# Minibinder variants against Bacillus subtilis dihydrofolate reductase

Target, Bacillus subtilis dihydrofolate reductase: MISFIFAMDANRLIGKDNDLPWHLPNDLAYFKKITSGHSIIMGRKTFESIGRPLPNRKNIVVTSAPDSEFQGCTVVSSLKDVLDICSGPEECFVIGGAQLYTDLFPYADRLYMTKIHHEFEGDRHFPEFDESNWKLVSSEQGTKDEKNPYDYEFLMYEKKNSSKAGGF

Starting binder: SLFEEYLQLARKAFEEYLRTGDKKGAIYALRRIYFFFLQISDNEEDVYRLWDAFYEYVSKVLQ

Backbone model:
Amino acid sequence: MISFIFAMDANRLIGKDNDLPWHLPNDLAYFKKITSGHSIIMGRKTFESIGRPLPNRKNIVVTSAPDSEFQGCTVVSSLKDVLDICSGPEECFVIGGAQLYTDLFPYADRLYMTKIHHEFEGDRHFPEFDESNWKLVSSEQGTKDEKNPYDYEFLMYEKKNSSKAGGF
Amino acid sequence: SLFEEYLQLARKAFEEYLRTGDKKGAIYALRRIYFFFLQISDNEEDVYRLWDAFYEYVSKVLQ
């Protein structure tokens, strides 16, 4: 089972200069809560941005460089390897970056989306998709405060009718 | 403690900024320190305490 987890602004922005354009510690806590105990799947640049494997999660790095090794991570070189690892009922979480979201989106079963109601400047966007193919299953309003100075929501979507996902 | 270790890392990142003047590098390092501490800590109070220290350092870098 493949789940996506990401935060985006009002214009689907997910990054700037290999970093986030916002500070939202409650989203970081949500990320930890949702992904702990599961496999996380990331591209090379996303791993380099984190700097080391995240604990209590199986860290899977997707890279086209066959000689790449990342201590404490499982390294795979193809989309097929990801699909094989994630073929069971357990959730695998795709955590970025933008190219990996684009490549794996046809196989996504769930979207864990933090929607930030603000417009930031940046250079990385989540791919456009047809929202009519997705059912909103849960919505939770994030707490806005001095440390989390934006309006934001935690949304979870499930894919409607997986026949196209299976054929895609 | 884990909190004291990460508070020292944040202090070191700020001291490196004072030596080099590298604002982008300092903000990047401070964000990574806070992000990783949040991922490993079981103590919500310590997470909030480290955030306060992080916010103070970021504010000084951006002045």

All structures and outcomes here are computed predictions, not laboratory measurements.

## 1. Tyrosine 6 to aspartate, glutamine 39 to glutamate

In the starting binder, the first reference, Tyr6 hydrogen-bonds to target Arg52, while Gln39 bonds to target Lys32 and Arg57 and touches Leu54. The variant ranks worse. It cannot be placed reliably, so contacts offer no explanation.

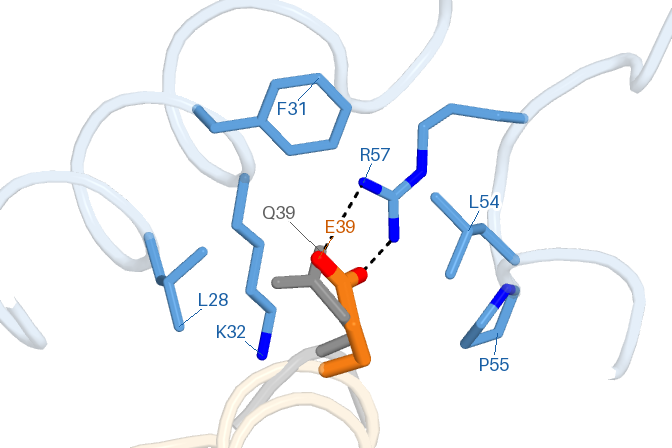
Glutamine 39 (gray) to glutamate (orange), with target Lys32, Leu54 and Arg57 (blue). Here and below, any dashes link polar atoms that lie close in one sampled model; the discussion ignores those that don't recur across predictions.

## 2. Glutamine 39 to tryptophan

The same glutamine, in helix 2, now changes alone. The calculation disfavors this mutation. No dependable complex emerges, but tryptophan may be too bulky to replace the amide beside target Arg57.

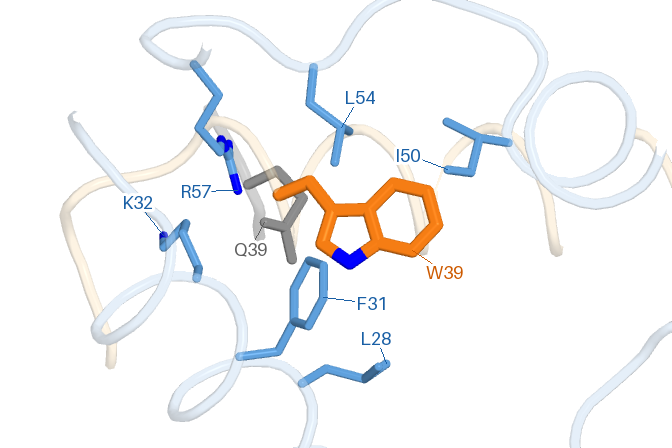
Glutamine 39 to tryptophan, with target Phe31, Leu54 and Arg57.

## 3. Tyrosine 28 to lysine, tyrosine 48 to aspartate

Binder Tyr28 (helix 2) touches target Asp19 and bonds to the Ser49 backbone; Tyr48 (helix 3) grazes target Lys147. This variant ranks far better and becomes the reference. Lys28 meets target Asp19 and the Asp17 backbone, while Asp48 remains peripheral. Lysine plausibly suits this acidic loop, although either mutation could be responsible.

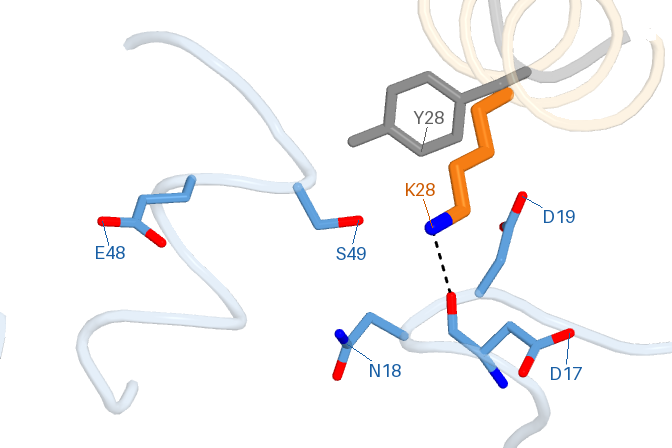
Tyrosine 28 to lysine, with target Asp17, Asp19 and Ser49.

## 4. Arginine 32 to isoleucine, leucine 38 to tryptophan

In helix 2, binder Arg32 bonds to the target's Ile50 backbone, and Leu38 rests against target Leu28, Ala29 and Lys32. The pair is predicted to be highly damaging. Ile32 hardly reaches the target, while Trp38 bonds to the target's Pro25 backbone. Losing arginine's hydrogen bond or crowding the target helix could explain this.

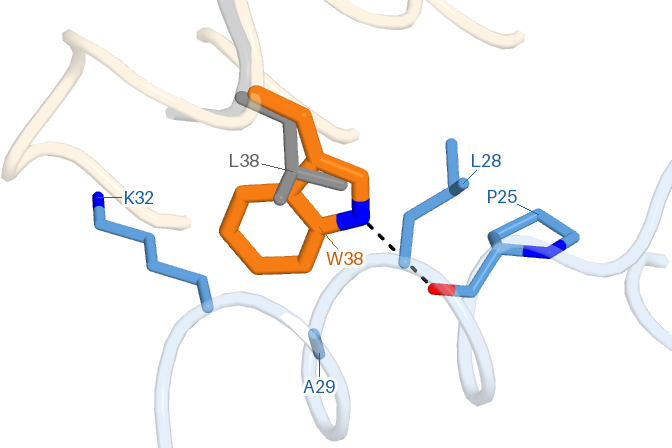
Leucine 38 to tryptophan, with target Pro25, Leu28 and Ala29.

## 5. Serine 41 to valine, aspartate 52 to glutamate

The binder's loop residue Ser41 bonds through its backbone to target Lys32; Asp52 (helix 3) forms a salt bridge with target Lys147. The variant ranks far worse. Val41 keeps the bond, but Glu52 finds no stable partner. The lost bridge may matter, as may branched valine straining the loop.

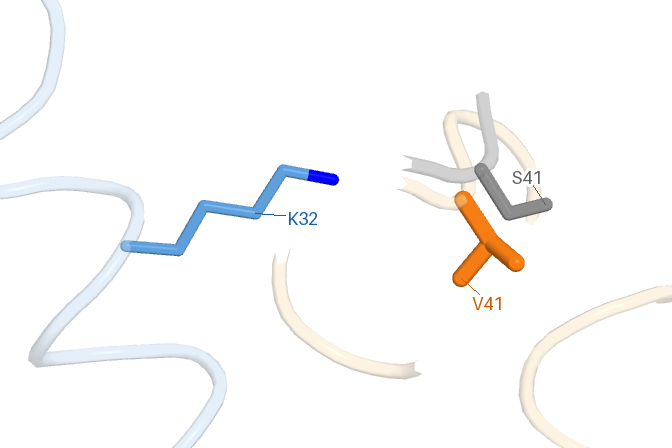
Serine 41 to valine, with target Lys32.

## 6. Tyrosine 6 to arginine, leucine 38 to valine

Binder Tyr6 (helix 1) bonds to target Arg52, and Leu38 covers target Leu28, Ala29 and Lys32. Weaker binding is predicted. Arg6 brings positive charge near target Arg52, and the shorter Val38 side chain reaches only target Leu28, suggesting repulsion, reduced packing or both.

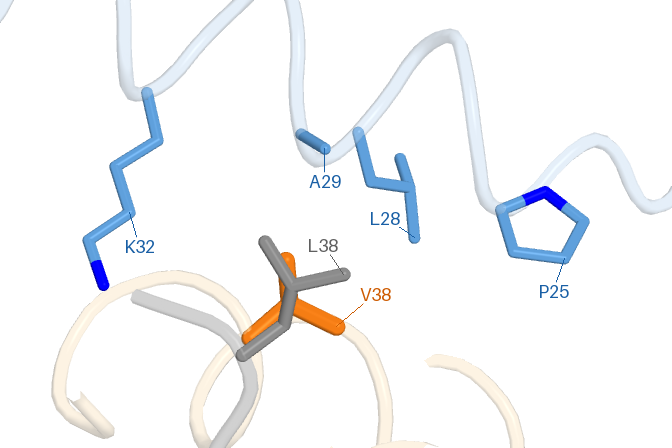
Leucine 38 to valine, with target Leu28, Ala29 and Lys32.

## 7. Arginine 31 to tryptophan, serine 41 to tryptophan

Binder Arg31 (helix 2) pairs with target Asp19 and hydrogen-bonds to His23 and the Leu20 and Trp22 backbones; binder Ser41 bonds to target Lys32. The variant is disfavored by the calculation. Trp41 retains its backbone bond, but Trp31 contacts only target His23 and Pro25. Dismantling arginine's polar network is a likely cost.

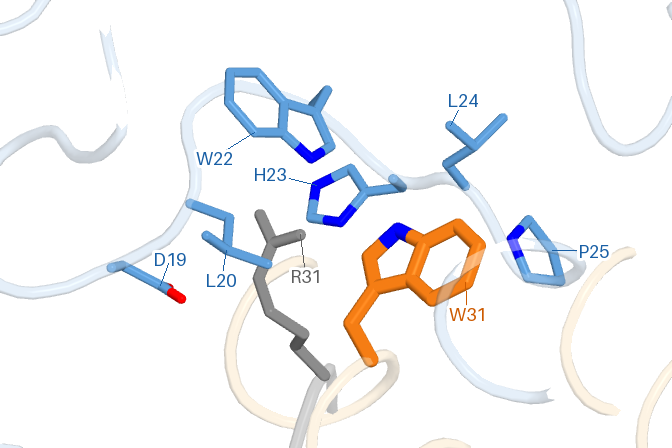
Arginine 31 to tryptophan, with target Asp19, His23 and Pro25.

## 8. Lysine 28 to tyrosine, arginine 32 to serine

Binder Lys28 contacts target Asp17 and Asp19, while Arg32 engages target Ile50. Replacing both ranks worse. The new residues each hydrogen-bond to target Ser49, which apparently does not compensate for losing two positive charges and the earlier backbone bonds.

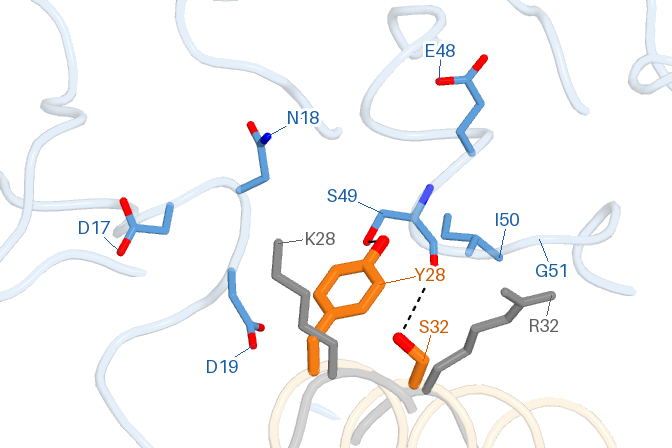
Lysine 28 to tyrosine and arginine 32 to serine, with target Asp17, Ser49 and Ile50.

## 9. Lysine 24 to histidine, glutamine 39 to tryptophan

Binder Lys24 (helix 2) forms a salt bridge with target Asp17; Gln39 contacts target Phe31, Lys32, Leu54 and Arg57. The variant is predicted to bind much more weakly. Its placement is uncertain, but losing lysine's charge may compound the tryptophan penalty of variant 2.

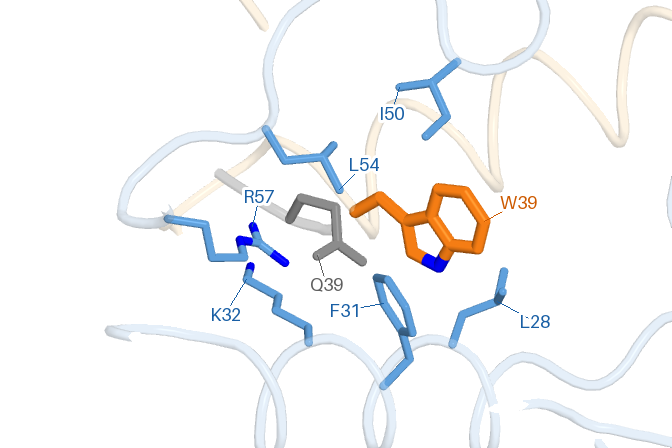
Glutamine 39 to tryptophan, with target Phe31, Lys32 and Arg57.

## 10. Phenylalanine 36 to leucine, isoleucine 40 to glutamate

In helix 2, binder Phe36 lies against target Arg52, Leu54 and Pro55, and Ile40 against that same proline. The calculation favors this variant, making it the reference. Leu36 touches only target Arg52, while Glu40 keeps the proline contact and forms a salt bridge with that arginine. Charge pairing may outweigh the reduced packing.

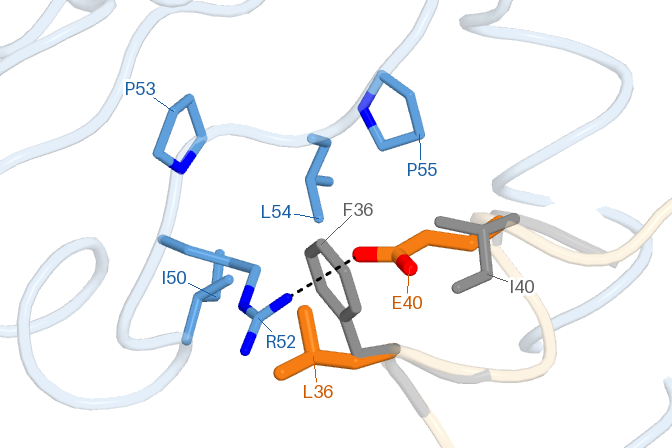
Phenylalanine 36 to leucine and isoleucine 40 to glutamate, with target Arg52 and Pro55.

## 11. Tyrosine 6 to lysine, tyrosine 34 to phenylalanine

Binder Tyr6 bonds to target Arg52, and Tyr34 (helix 2) sits against target Pro25 and Leu28. Together the mutations are predicted to be damaging. Phe34 preserves both contacts, so repulsion between Lys6 and target Arg52 seems the likelier cause.

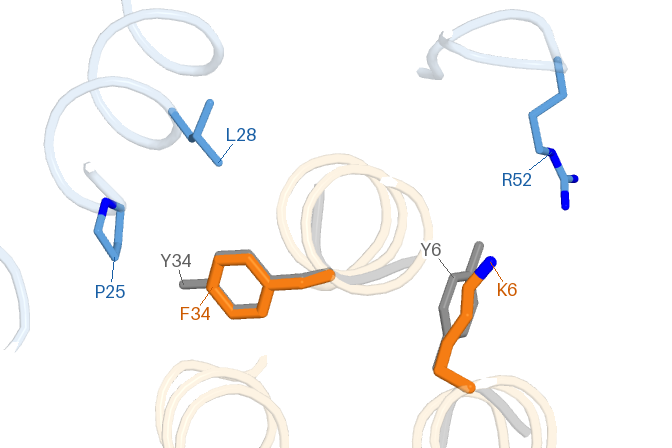
Tyrosine 34 to phenylalanine and tyrosine 6 to lysine, with target Pro25, Leu28 and Arg52.

## 12. Leucine 36 to tryptophan

Binder Leu36 leans on target Arg52. Enlarging it ranks worse, although tryptophan adds contacts with target Ile50 and Gly51. Binder Leu38 loses its packing against target Lys32, so the larger ring may shift the helix.

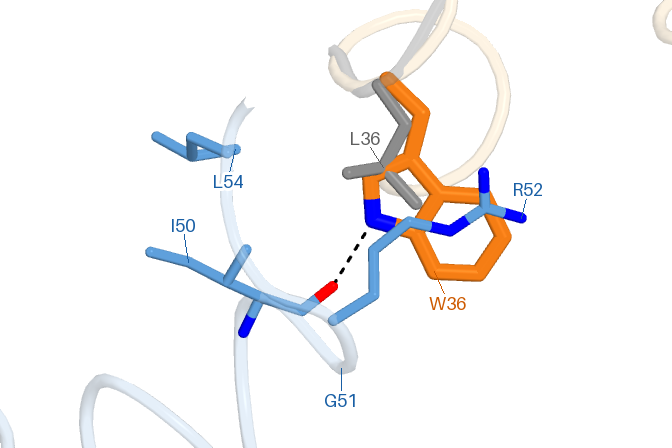
Leucine 36 to tryptophan, with target Ile50, Gly51 and Arg52.

## 13. Tyrosine 6 to arginine, tyrosine 34 to phenylalanine, leucine 38 to valine

Binder Tyr6 engages target Arg52, while Tyr34 and Leu38 line the target helix from Pro25 to Lys32. The calculation strongly disfavors this combination. Without a trustworthy modelled complex, repulsion and thinner packing remain conjectures.

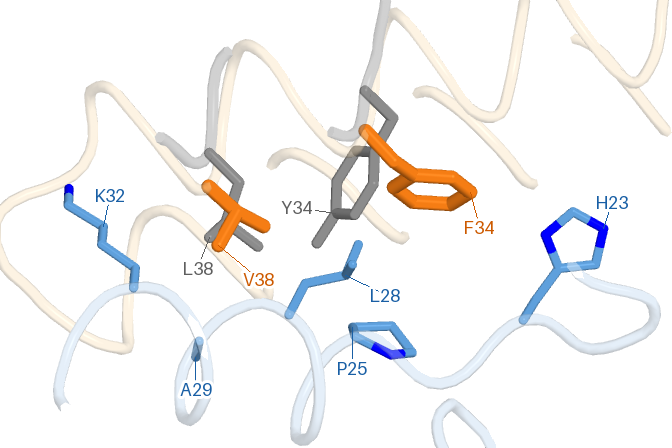
Leucine 38 to valine and tyrosine 34 to phenylalanine, with target Pro25, Leu28 and Lys32.

## 14. Glutamine 39 to tryptophan, glutamate 40 to tyrosine

Binder Gln39 hydrogen-bonds to target Leu28, Lys32 and Arg57, and Glu40 pairs with target Arg52. Predicted binding is far weaker. Both rings pack against the target, and Tyr40 bonds to its Pro53 backbone, but these contacts probably cannot replace glutamine's hydrogen bonds and the salt bridge.

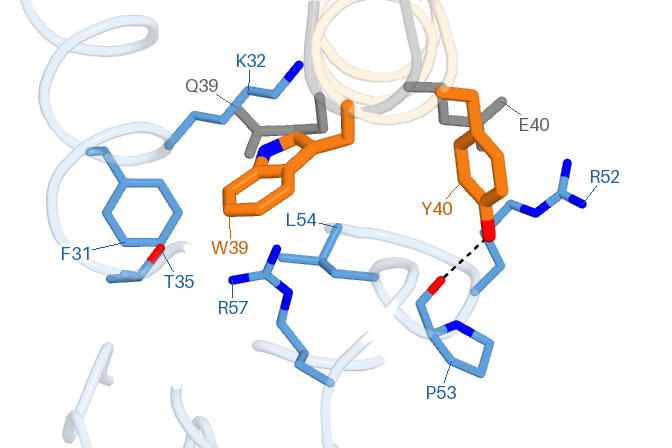
Glutamine 39 to tryptophan and glutamate 40 to tyrosine, with target Arg52, Pro53 and Arg57.

## 15. Lysine 28 to glutamine, aspartate 48 to tyrosine

In the current reference, binder Lys28 touches target Asp19, and Asp48 forms a salt bridge with target Lys147. Neutralizing both ranks far worse. Gln28 only brushes the acidic loop, and Tyr48 merely rests against the target lysine. As in variant 3, complementary charge appears valuable at one or both sites.

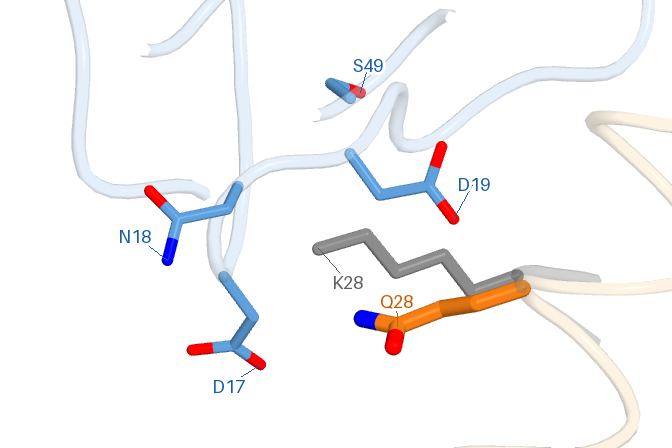
Lysine 28 to glutamine, with target Asp17 and Asp19.

## 16. Tyrosine 6 to lysine, leucine 38 to valine, tryptophan 51 to asparagine

Binder Tyr6 bonds to target Arg52, Leu38 covers target Leu28, Ala29 and Lys32, and Trp51 (helix 3) touches target Pro25 and Lys147. The variant is predicted to bind more tightly and becomes the reference. Lys6 faces a like charge and Val38 packs less, but Asn51 hydrogen-bonds to target His23. Binder Asp52 and Tyr55 also engage target Lys147. Asparagine may let helix 3 settle closer, though its effect is not isolated.

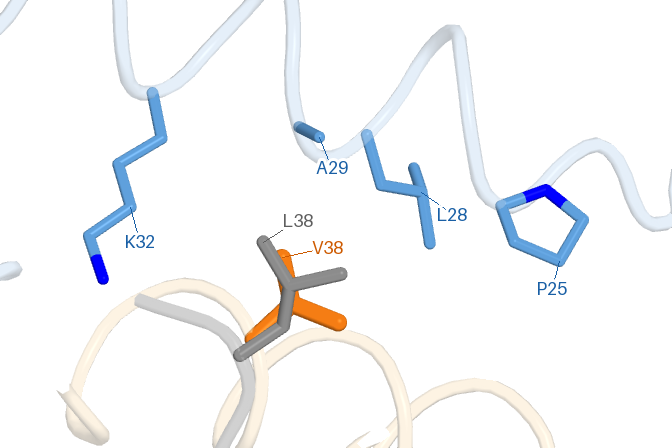
Leucine 38 to valine, with target Pro25, Leu28 and Lys32.

## 17. Lysine 6 to tyrosine

Binder Lys6 sits near the positive target Arg52. Restoring tyrosine is predicted to be slightly advantageous, and the mutation is kept. The hydrogen bond to that arginine returns, which, with relief of repulsion, probably explains the small gain.

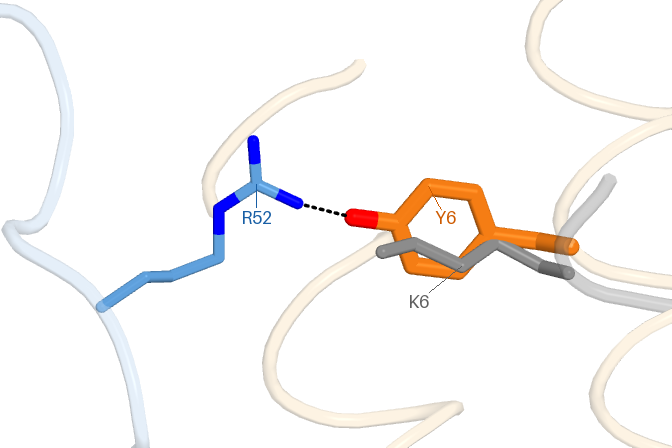
Lysine 6 to tyrosine, with target Arg52.

## What the predictions favor

Variant 17 is the best overall, ranking far better than the start, with a confidently predicted interface. It carries the mutated residues Lys28, Leu36, Val38, Glu40, Asp48 and Asn51.

Final binder: SLFEEYLQLARKAFEEYLRTGDKKGAIKALRRIYFLFVQESDNEEDVDRLNDAFYEYVSKVLQ

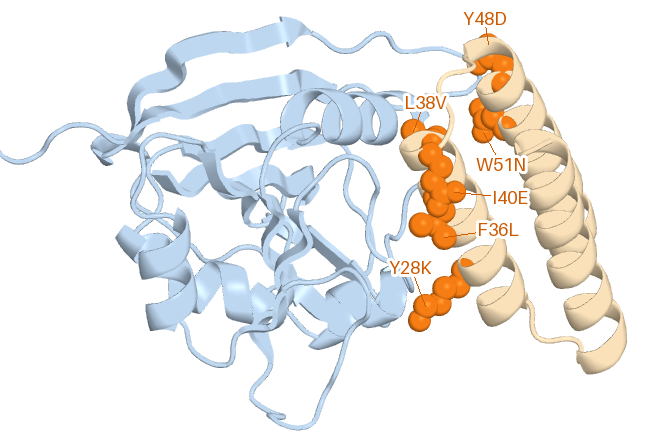
The final complex, with the target pale blue, the binder pale orange and side chains differing from the start as orange spheres.

Binder helix 2 carries most of the interface. Its Tyr34, Val38 and unvaried Phe35 cover a hydrophobic surface including target Pro25, Leu28, Phe31, Ile50 and Leu54. Around this, the predictions favor complementary charges: binder Lys28 and Arg31 near target Asp19, Glu40 beside target Arg52, and aspartates at binder positions 48 and 52 toward target Lys147. They also favor hydrogen bonds from binder Gln39, Arg32, Asn51 and Tyr6 to target Arg57, the Ile50 backbone, His23 and Arg52, respectively. Most of these preferences are inferred from combined mutations.

Single mutations argue against tryptophan at binder positions 36 and 39 and, mildly, lysine at position 6. Variants with tryptophan at 31, 38 or 41 also rank worse, so the predictions favor matched charges and well-placed polar groups over added bulk.